# Mutations in a minibinder against a bacterial N-acetyltransferase

The target was a bacterial N-acetyltransferase, or possibly one domain of it. The site spanned helices, strands and loops, and combined aromatic and aliphatic side chains with charges of both signs.

Target sequence: MNKNLQTFPILITERLTLRKLSKNDSEEILQLRSNTEINKFLDRKPSKTLEDALNFIKSIIEDESNELFYWTITKTGEDKLIGTICLFDFLGGLKKCEIGYELLTEYNCQGIMIEAAKKVIGYAIETLGLKTIDAITHKHNQSSTRLLQKLNFKKLEDAVENNPNLILFRLTT

Starting minibinder, 65 residues: MSEERRRARELIKMLGDGGESWIIRLIIRRILAKGDYESALALFEVAKEEGYDVEKLREEVERYR

Modelled complex:
């Protein structure tokens, strides 16, 4: 198995650096995972303490499977985590995966997430050889829906987990 | 209950409020990659019983039955 620390794919855009999650990100991870506005569209229980955030970080950084790419988003030259973006649930030997993302609310509406997502999708297609990327979002999450449409994902009418509040979007290559 | 199923229930309980379905799916794949197919099948079945969405892994888990 390859060592993830030496081979983790750091991605760089015009103003962003997408780097590996670390224990030093715990305060921002707690901020993301405890935030009511962020969580209202996600099927998870809020984190309440720094220990909750550290346990989550541990579960991510200890993964050696090459079946999870979990980037922290920073502005280049700054170490502060401002969001996350990941590829997970790989199926069919890296032909298909799911994409997920979060952004601290004070960084909304600055083009940050579309810039990060374009880079990650490019990596998924060009480097990982994926043919299909799925995204599942809440039907009332207008910012996520608009992002996916701008990224040329197509809305599918398939039921998602028997939950009528979720919409499946798919990007095919 | 088998030892594998007991460990699976303990793992899900330890994840507690942080136990999202995608994290459980990640752990199942990690166990499969280590070749511990009985533990992977047990976690898959227990996760289904607990209401987690793991059905997309059925083909991978059943390949090793």
């Amino acid at each position: 198995m390859n060592k993830n620390l030496q081979t983790f794919p750091i991605l760089i855009t015009e103003r962003l650096t997408l780097r590996k999650l670390s224990k030093n990100d715990s305060e921002e991870i707690l901020q993301l995972r405890s935030n009511t506005e962020i969580n209202k569209f996600l099927d998870r229980k809020p984190s309440k303490t720094l220990e909750d955030a550290l346990n989550f970080i541990k579960s991510i950084i200890e993964d050696e499977s090459n079946e999870l790419f979990y980037w922290t988003i920073t502005k280049t030259g700054e170490d502060k985590l401002i969001g996350t973006i990941c590829l997970f649930d790989f199926l069919g030997g890296l032909k298909k995966c799911e994409i997920g993302y979060e952004l601290l609310t004070e960084y909304n509406c600055q083009g940050i997430m579309i810039e990060a997502a374009k880079k990650v999708i490019g990596y998924a297609i060009e480097t990982l050889g994926l043919k299909t990327i799925d995204a599942i979002t809440h039907k009332h999450n207008q910012s996520s829906t608009r992002l996916l449409q701008k990224l040329n994902f197509k809305k599918l009418e398939d039921a998602v987990e028997n939950n009528p509040n979720l919409i499946l979007f798919r990007l095919t290559t | 209950m088998s030892e594998e199923r007991r460990r699976a229930r303990e793992l899900i309980k330890m994840l507690g409020d942080g136990g999202e379905s995608w994290i459980i799916r990640l752990i199942i794949r990690r166990i499969l990659a280590k070749g511990d197919y009985e533990s992977a099948l047990a976690l898959f079945e227990v996760a289904k019983e607990e209401g987690y969405d793991v059905e997309k892994l059925r083909e991978e888990v059943e390949r090793y039955r």

All structures, and all judgments of whether a mutation raised, lowered or preserved binding, were computed rather than measured. The starting binder faced the site mainly through its second helix and the preceding loop. Each step mutated the parent, meaning the best design up to that point.

## Step 1: M14K and G18A

The M14K and G18A variant was predicted to bind more strongly than the parent. Neither Met14, in the binder's first helix, nor Gly18, in the following loop, had made a steady target contact. Lys14 only grazed target Asn55, whereas Ala18 rested against target Phe56.

The added methyl group may have covered part of the aromatic ring while making the loop less flexible, but the two mutations were not tested separately. Both were carried forward.

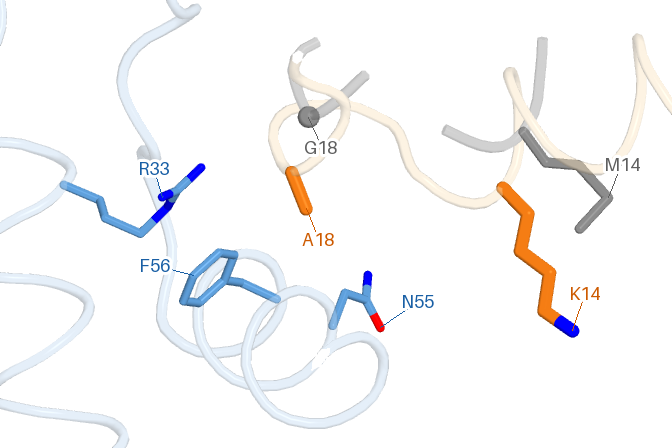
G18A and M14K with target Arg33, Asn55 and Phe56, showing old side chains in gray, new ones in orange and target residues in blue. Throughout, dashed lines are the polar contacts of just the one model drawn; a bond that most other predictions lack is treated as absent in the text.

## Step 2: L26H

L26H, applied to the new parent, yielded a tighter predicted binder. In the binder's second helix, Leu26 had lain against target Asp63 and Leu68. His26 kept both contacts, reached target Glu67 and formed a hydrogen bond to Asp63. Elsewhere, the backbone of binder Ala18 gained a hydrogen bond to target Arg33.

Histidine offers both a flat packing surface and polar nitrogens, which probably suited this partly acidic, partly hydrophobic patch. The mutation was retained.

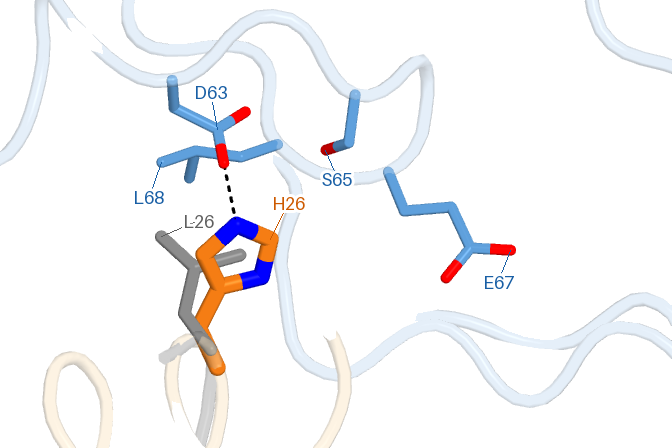
L26H with target Asp63, Ser65, Glu67 and Leu68.

## Step 3: K14M, I23V and R30Y

For K14M, I23V and R30Y together, the model expected binding to fall sharply. In the parent, Lys14 made a backbone hydrogen bond to target Asn55, while in the second helix Ile23 touched target Phe56 and Arg30 formed a salt bridge with target Asp63.

The variant could not be placed reliably on the target, so its contacts were unknown. Reduced packing and a lost charge pair were plausible causes, but no single mutation could be blamed. The parent was kept.

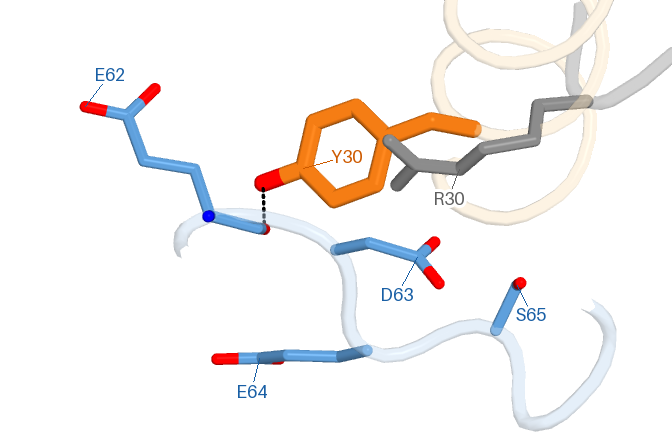
R30Y with target Glu62, Asp63, Glu64 and Ser65.

## Step 4: E20I

Modelling E20I suggested poorer binding. Glu20, in the binder loop before the second helix, had paired with target Arg33 and lain against target Arg44. Ile20 preserved the Arg44 contact but could not form the salt bridge.

New contacts elsewhere, including a salt bridge from binder Lys56 to target Glu98, apparently did not compensate. This basic patch seemed to favor a negative charge, and the mutation was dropped.

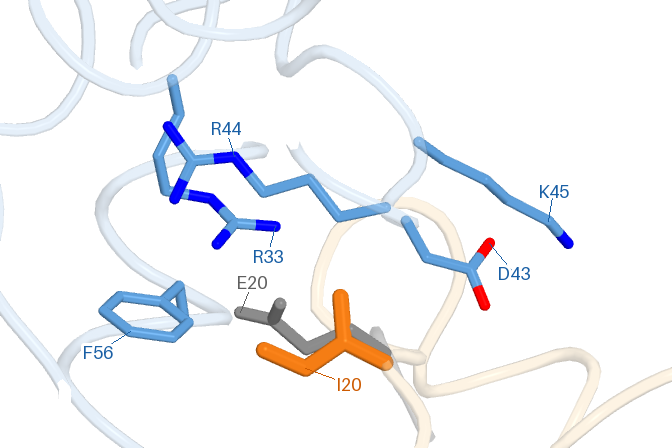
E20I with target Arg33, Asp43, Arg44, Lys45 and Phe56.

## Step 5: A18V and R25N

Relative to the parent, A18V with R25N weakened the predicted association. Binder Val18 retained alanine's contacts with target Arg33 and Phe56 and also touched target Asp52. In the second helix, binder Arg25 had formed a salt bridge with target Asp89, whereas the shorter, neutral Asn25 made no lasting contact.

The lost salt bridge was the more evident explanation, although a cost from the branched valine could not be excluded. Neither mutation was kept.

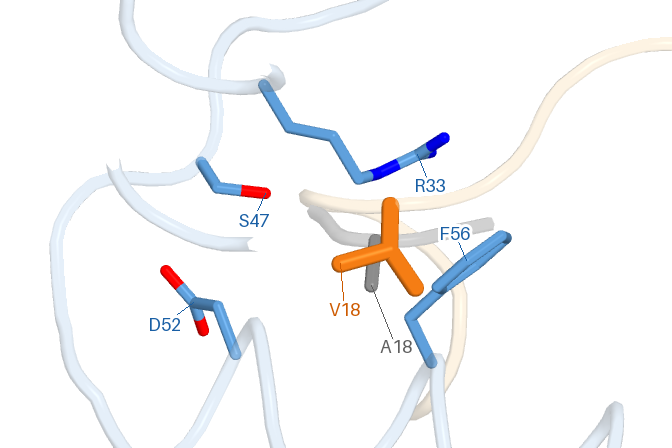
A18V with target Arg33, Ser47, Asp52 and Phe56.

## Step 6: E20K

In the calculations, the E20K variant seemed to bind far less strongly than the parent. The mutation reversed the charge of the binder residue that had paired with target Arg33 and touched target Arg44.

No dependable arrangement of the complex emerged, so repulsion between lysine and these arginines remained an inference. It would, however, explain why the penalty exceeded that of neutral isoleucine. Glu20 stayed.

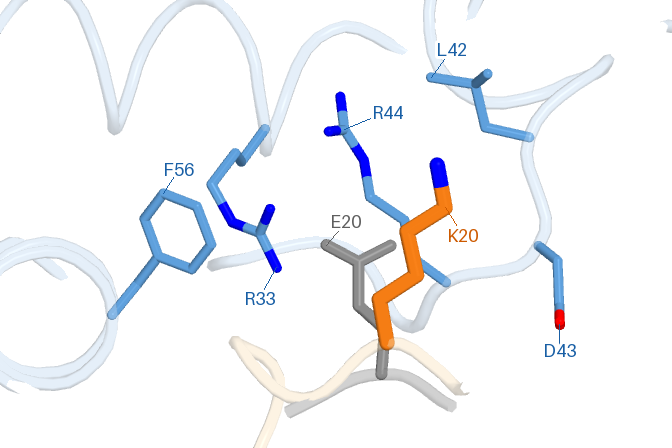
E20K with target Arg33, Leu42, Asp43, Arg44 and Phe56.

## Step 7: W22V

Introducing W22V yielded a looser predicted binder. Trp22, in the binder's second helix, had spanned a hydrophobic cluster of target Ile60, Leu68, Tyr70 and Phe88. Val22 reached only Phe88, and binder Ala18 lost its backbone hydrogen bond to target Arg33.

Valine is also hydrophobic, so the difference probably lay in the reach and broad surface of the indole ring. The mutation was discarded.

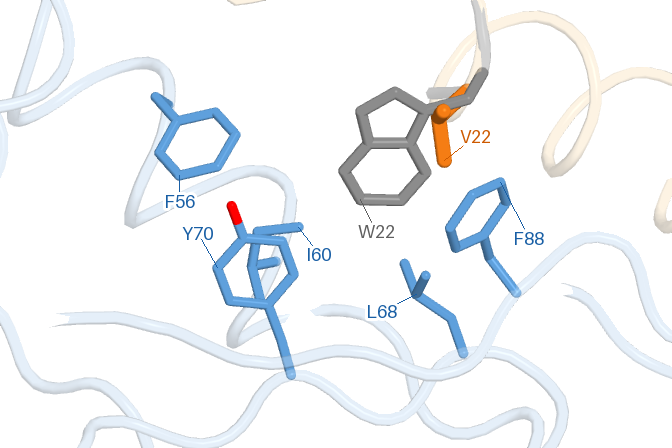
W22V with target Phe56, Ile60, Leu68, Tyr70 and Phe88.

## Step 8: D17N

For D17N, the model expected binding to rise. Asp17, in the binder loop, had placed a negative charge close to target Asp52. Asn17 settled against target Lys45 and Asp52 and formed a hydrogen bond to the backbone of target Pro46. Elsewhere, binder Lys56 gained a salt bridge with target Glu98, while binder Ala18 lost its bond to target Arg33.

The amide probably helped by removing repulsion and supplying a hydrogen bond donor at almost the same size. This variant became the parent.

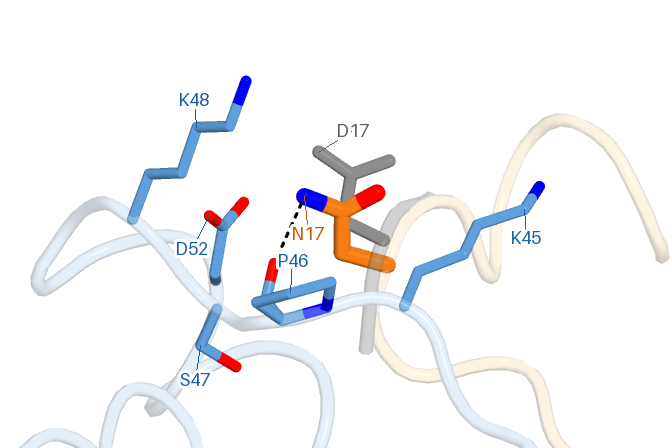
D17N with target Lys45, Pro46, Ser47, Lys48 and Asp52.

## Step 9: F44Y and E50L

Modelling F44Y with E50L suggested essentially unchanged binding. Both positions lay in the binder's third helix, and neither engaged the target steadily before or after mutation, which was consistent with the neutral result. The pair was not adopted.

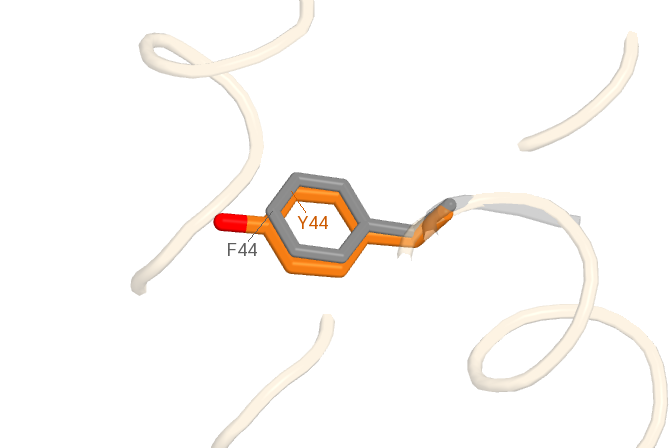
F44Y, with no target residue near enough to be drawn.

## Step 10: E20R and D53Y

Relative to the parent, E20R with D53Y greatly weakened the computed association. Binder Arg20 still touched target Arg44 but lost the salt bridge with target Arg33, and binder Ile23 separated from target Phe56. In a later binder loop, Tyr53 kept the contact with target Glu161 without aspartate's like charge.

The earlier results at position 20 made the charge reversal the likelier cause, although D53Y was not tested alone. Both mutations were rejected.

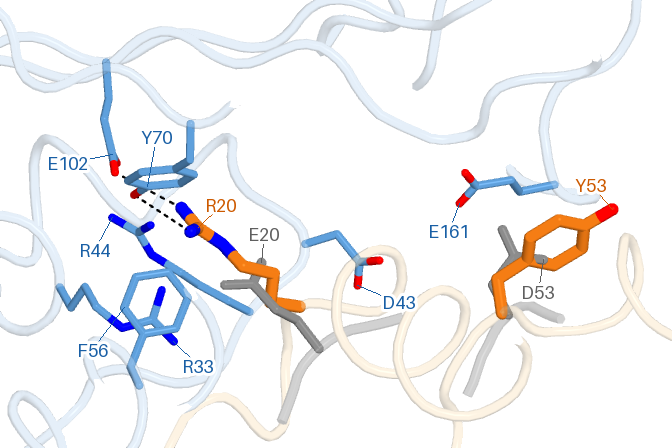
E20R and D53Y with target residues including Arg33, Arg44, Phe56 and Glu161.

## Step 11: R29Y

The R29Y variant was predicted to bind less strongly than the parent. Arg29, in the binder's second helix, had formed a salt bridge with target Asp89. Tyr29 instead leaned on target Leu91, and binder His26 lost contact with target Glu67.

Nonpolar packing was apparently a poor exchange for a charge pair at this target loop, and Arg29 was retained.

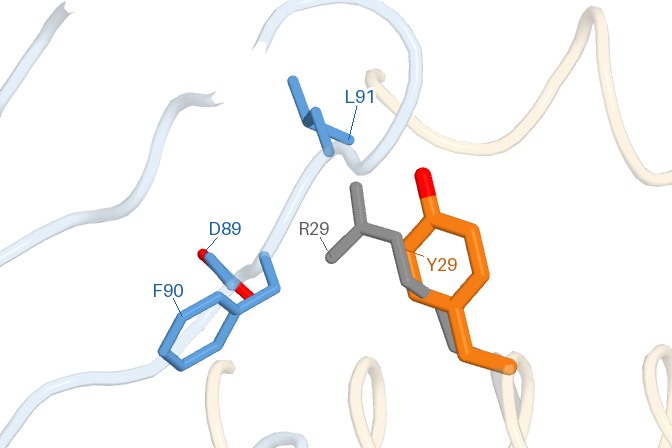
R29Y with target Asp89, Phe90 and Leu91.

## Step 12: L15R and A18S

L15R and A18S, applied together, yielded a looser binder in the model. In the binder's first helix, Arg15 only brushed target Ser59, as leucine had. Binder Ser18 made a backbone hydrogen bond to target Arg33 but gave up alanine's contact with target Phe56. Binder Asn17 also lost target Lys45 and Pro46, and binder Trp22 lost target Ile60.

A new salt bridge between binder Glu20 and target Arg44 did not appear to offset these losses. Either mutation might have shifted the loop, and neither was carried forward.

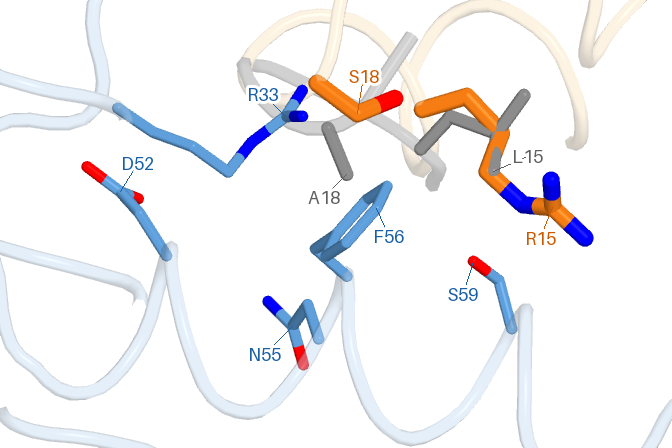
A18S and L15R with target Arg33, Asp52, Asn55, Phe56 and Ser59.

## Step 13: F44Y

For F44Y alone, the model expected binding to hold. Neither aromatic residue contacted the target steadily from the binder's third helix. Binder Trp22 gained a contact with target Phe56 and binder Asp53 lost one with target Glu161, with no evident net effect. The added hydroxyl seemed tolerated, but the parent was unchanged.

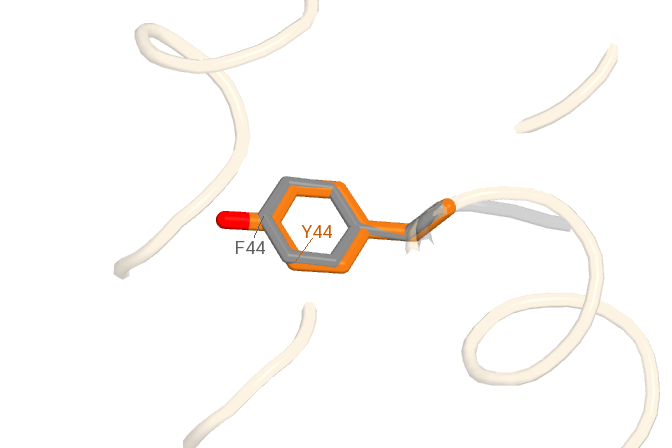
F44Y on the binder, too far from the target for any of its residues to be shown.

## Step 14: H26W

Modelling H26W suggested much poorer binding. Binder Trp26 touched target Ile60, Asp63 and Leu68, but lacked histidine's hydrogen bond to Asp63 and its contact with target Glu67. One helical turn away, binder Arg29 traded its salt bridge with target Asp89 for a hydrogen bond to the backbone of target Phe90.

The larger ring may therefore have disturbed neighboring polar interactions as well as its own. His26 was kept.

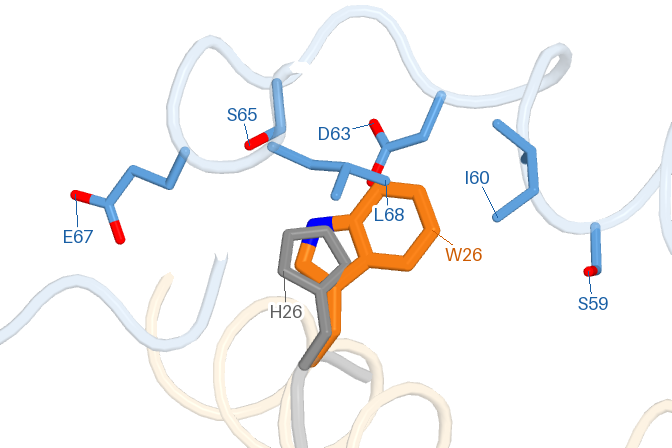
H26W with target Ser59, Ile60, Asp63, Ser65, Glu67 and Leu68.

## Step 15: L15H and E60S

Compared with the parent, L15H with E60S severely weakened the predicted association. Binder His15 packed against and hydrogen-bonded to target Ser59, which leucine had only grazed. In the binder's fourth helix, Ser60 lost glutamate's marginal contact with target Leu91.

Binder Asn17 lost its contacts with target Lys45, Pro46 and Asp52, while binder Lys14, Ala18 and Glu20 gained polar interactions. Loop rearrangement may have been costly, but these mixed changes did not explain the size of the decline. Both mutations were dropped.

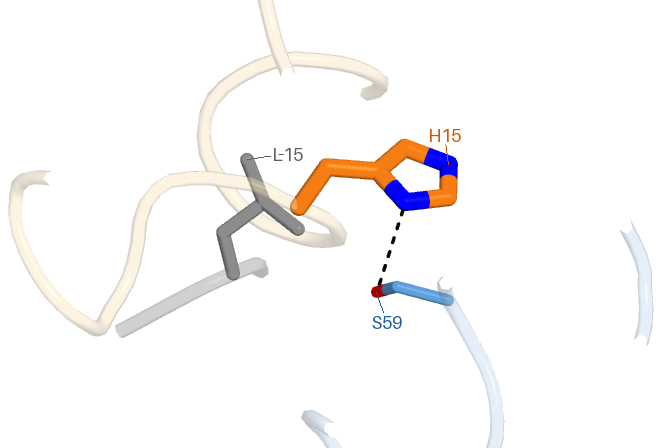
L15H with target Ser59.

## Step 16: I27Q

The I27Q variant seemed, by computation, to bind less strongly than the parent. Position 27 lay in the binder's second helix, but neither side chain made a steady target contact, so direct contacts did not explain the result. Binder His26 lost target Glu67, while binder Glu20 gained a salt bridge with target Arg44.

Isoleucine may have supported the helix within the binder's own fold better than polar glutamine. The parent was kept.

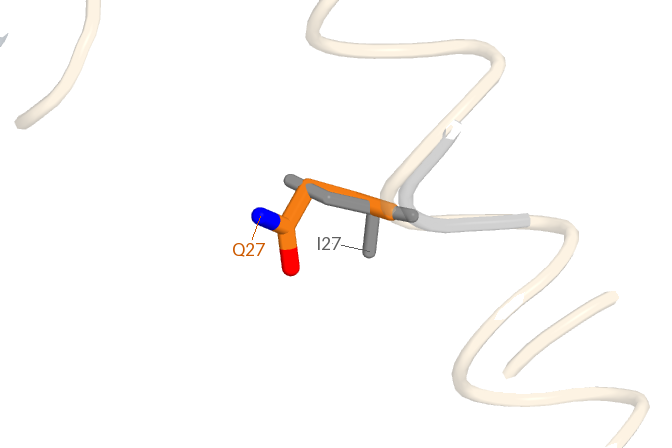
I27Q, with no target residue close enough to appear.

## Step 17: E4P, F44Y and K56R

E4P, F44Y and K56R together yielded a tighter predicted binder. Binder positions 4 and 44, in the first and third helices, remained without steady target contacts. In the fourth helix, binder Lys56 had formed salt bridges with target Asp89 and Glu98, and Arg56 kept both while adding target Glu161. Binder Ala18 regained its backbone hydrogen bond to target Arg33.

The broad guanidinium group plausibly suited this acidic cluster. F44Y had been neutral alone, but the effects of E4P and K56R were not separated. All three were carried forward.

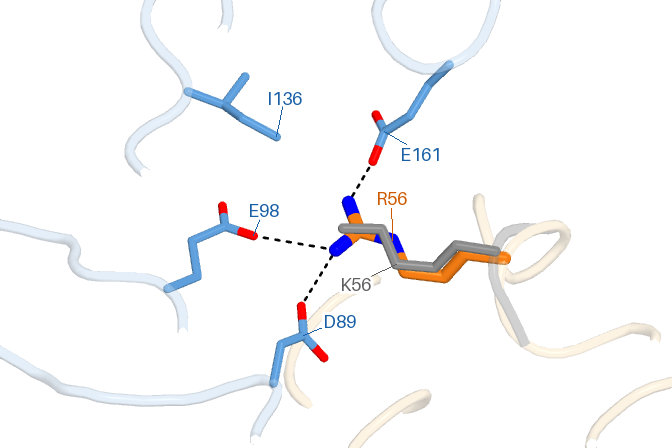
K56R with target Asp89, Glu98, Ile136 and Glu161.

## Step 18: D53N

For D53N, the model expected binding to stay about level. Binder Asp53 had rested against target Glu161 despite their like charges. Asn53 kept this contact and added a hydrogen bond.

The contacts did not explain why this brought no gain when the same substitution had helped at position 17. Binder Arg56 may already have offset the local negative charge. The mutation was not adopted.

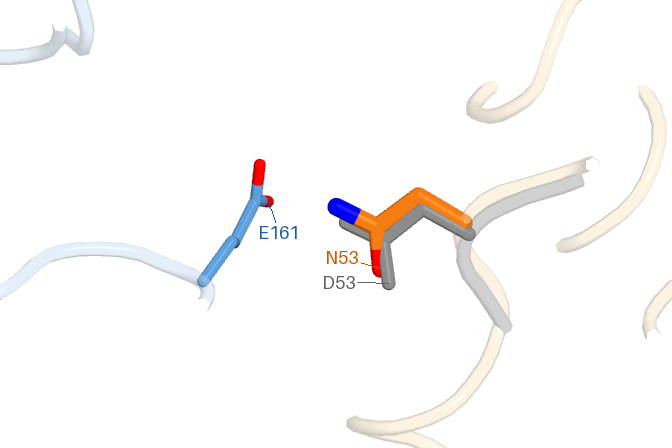
D53N with target Glu161.

## The final design

The best design came from step 17 and carried E4P, M14K, D17N, G18A, L26H, F44Y and K56R. It was predicted to bind far better than the start, with a confidently modelled interface.

Final sequence: MSEPRRRARELIKKLGNAGESWIIRHIIRRILAKGDYESALALYEVAKEEGYDVERLREEVERYR

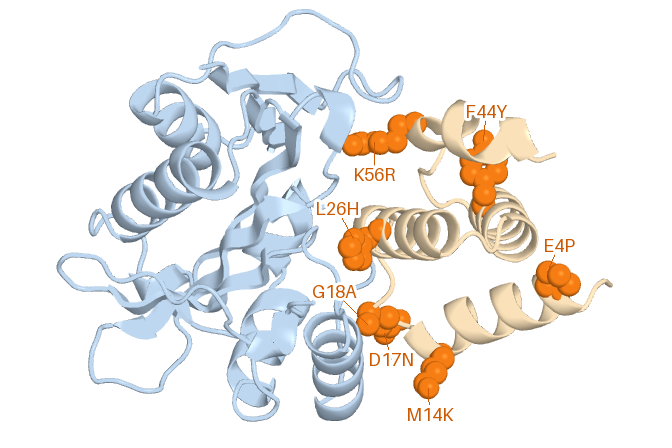
The final complex, with the target in pale blue, the binder in pale orange and side chains that differ from the start as orange spheres.

## What the target wants from a binder

The predictions favored a hydrophobic center surrounded by matched polar groups. At binder position 22, a large aromatic side chain covered target Ile60, Leu68, Tyr70 and Phe88, while nonpolar binder Ala18 and Ile23 met target Phe56. Compact hydrogen bond donors were preferred at two binder positions: asparagine at 17, beside target Pro46 and Asp52, and histidine at 26, beside target Asp63.

The favored charges were an acid at binder position 20, facing target Arg33, and arginines at 25, 29 and 56, facing target Asp89, with the last also reaching target Glu98 and Glu161. Evidence for positions 18, 23, 25 and 56 came only from combined mutations and was less certain.

The predictions disfavored removing or reversing the charge at binder position 20, shrinking Trp22, enlarging His26, exchanging Arg29 for tyrosine and making Ile27 polar. Variants that replaced binder Leu15 or Arg30 also fared worse, although always alongside other mutations.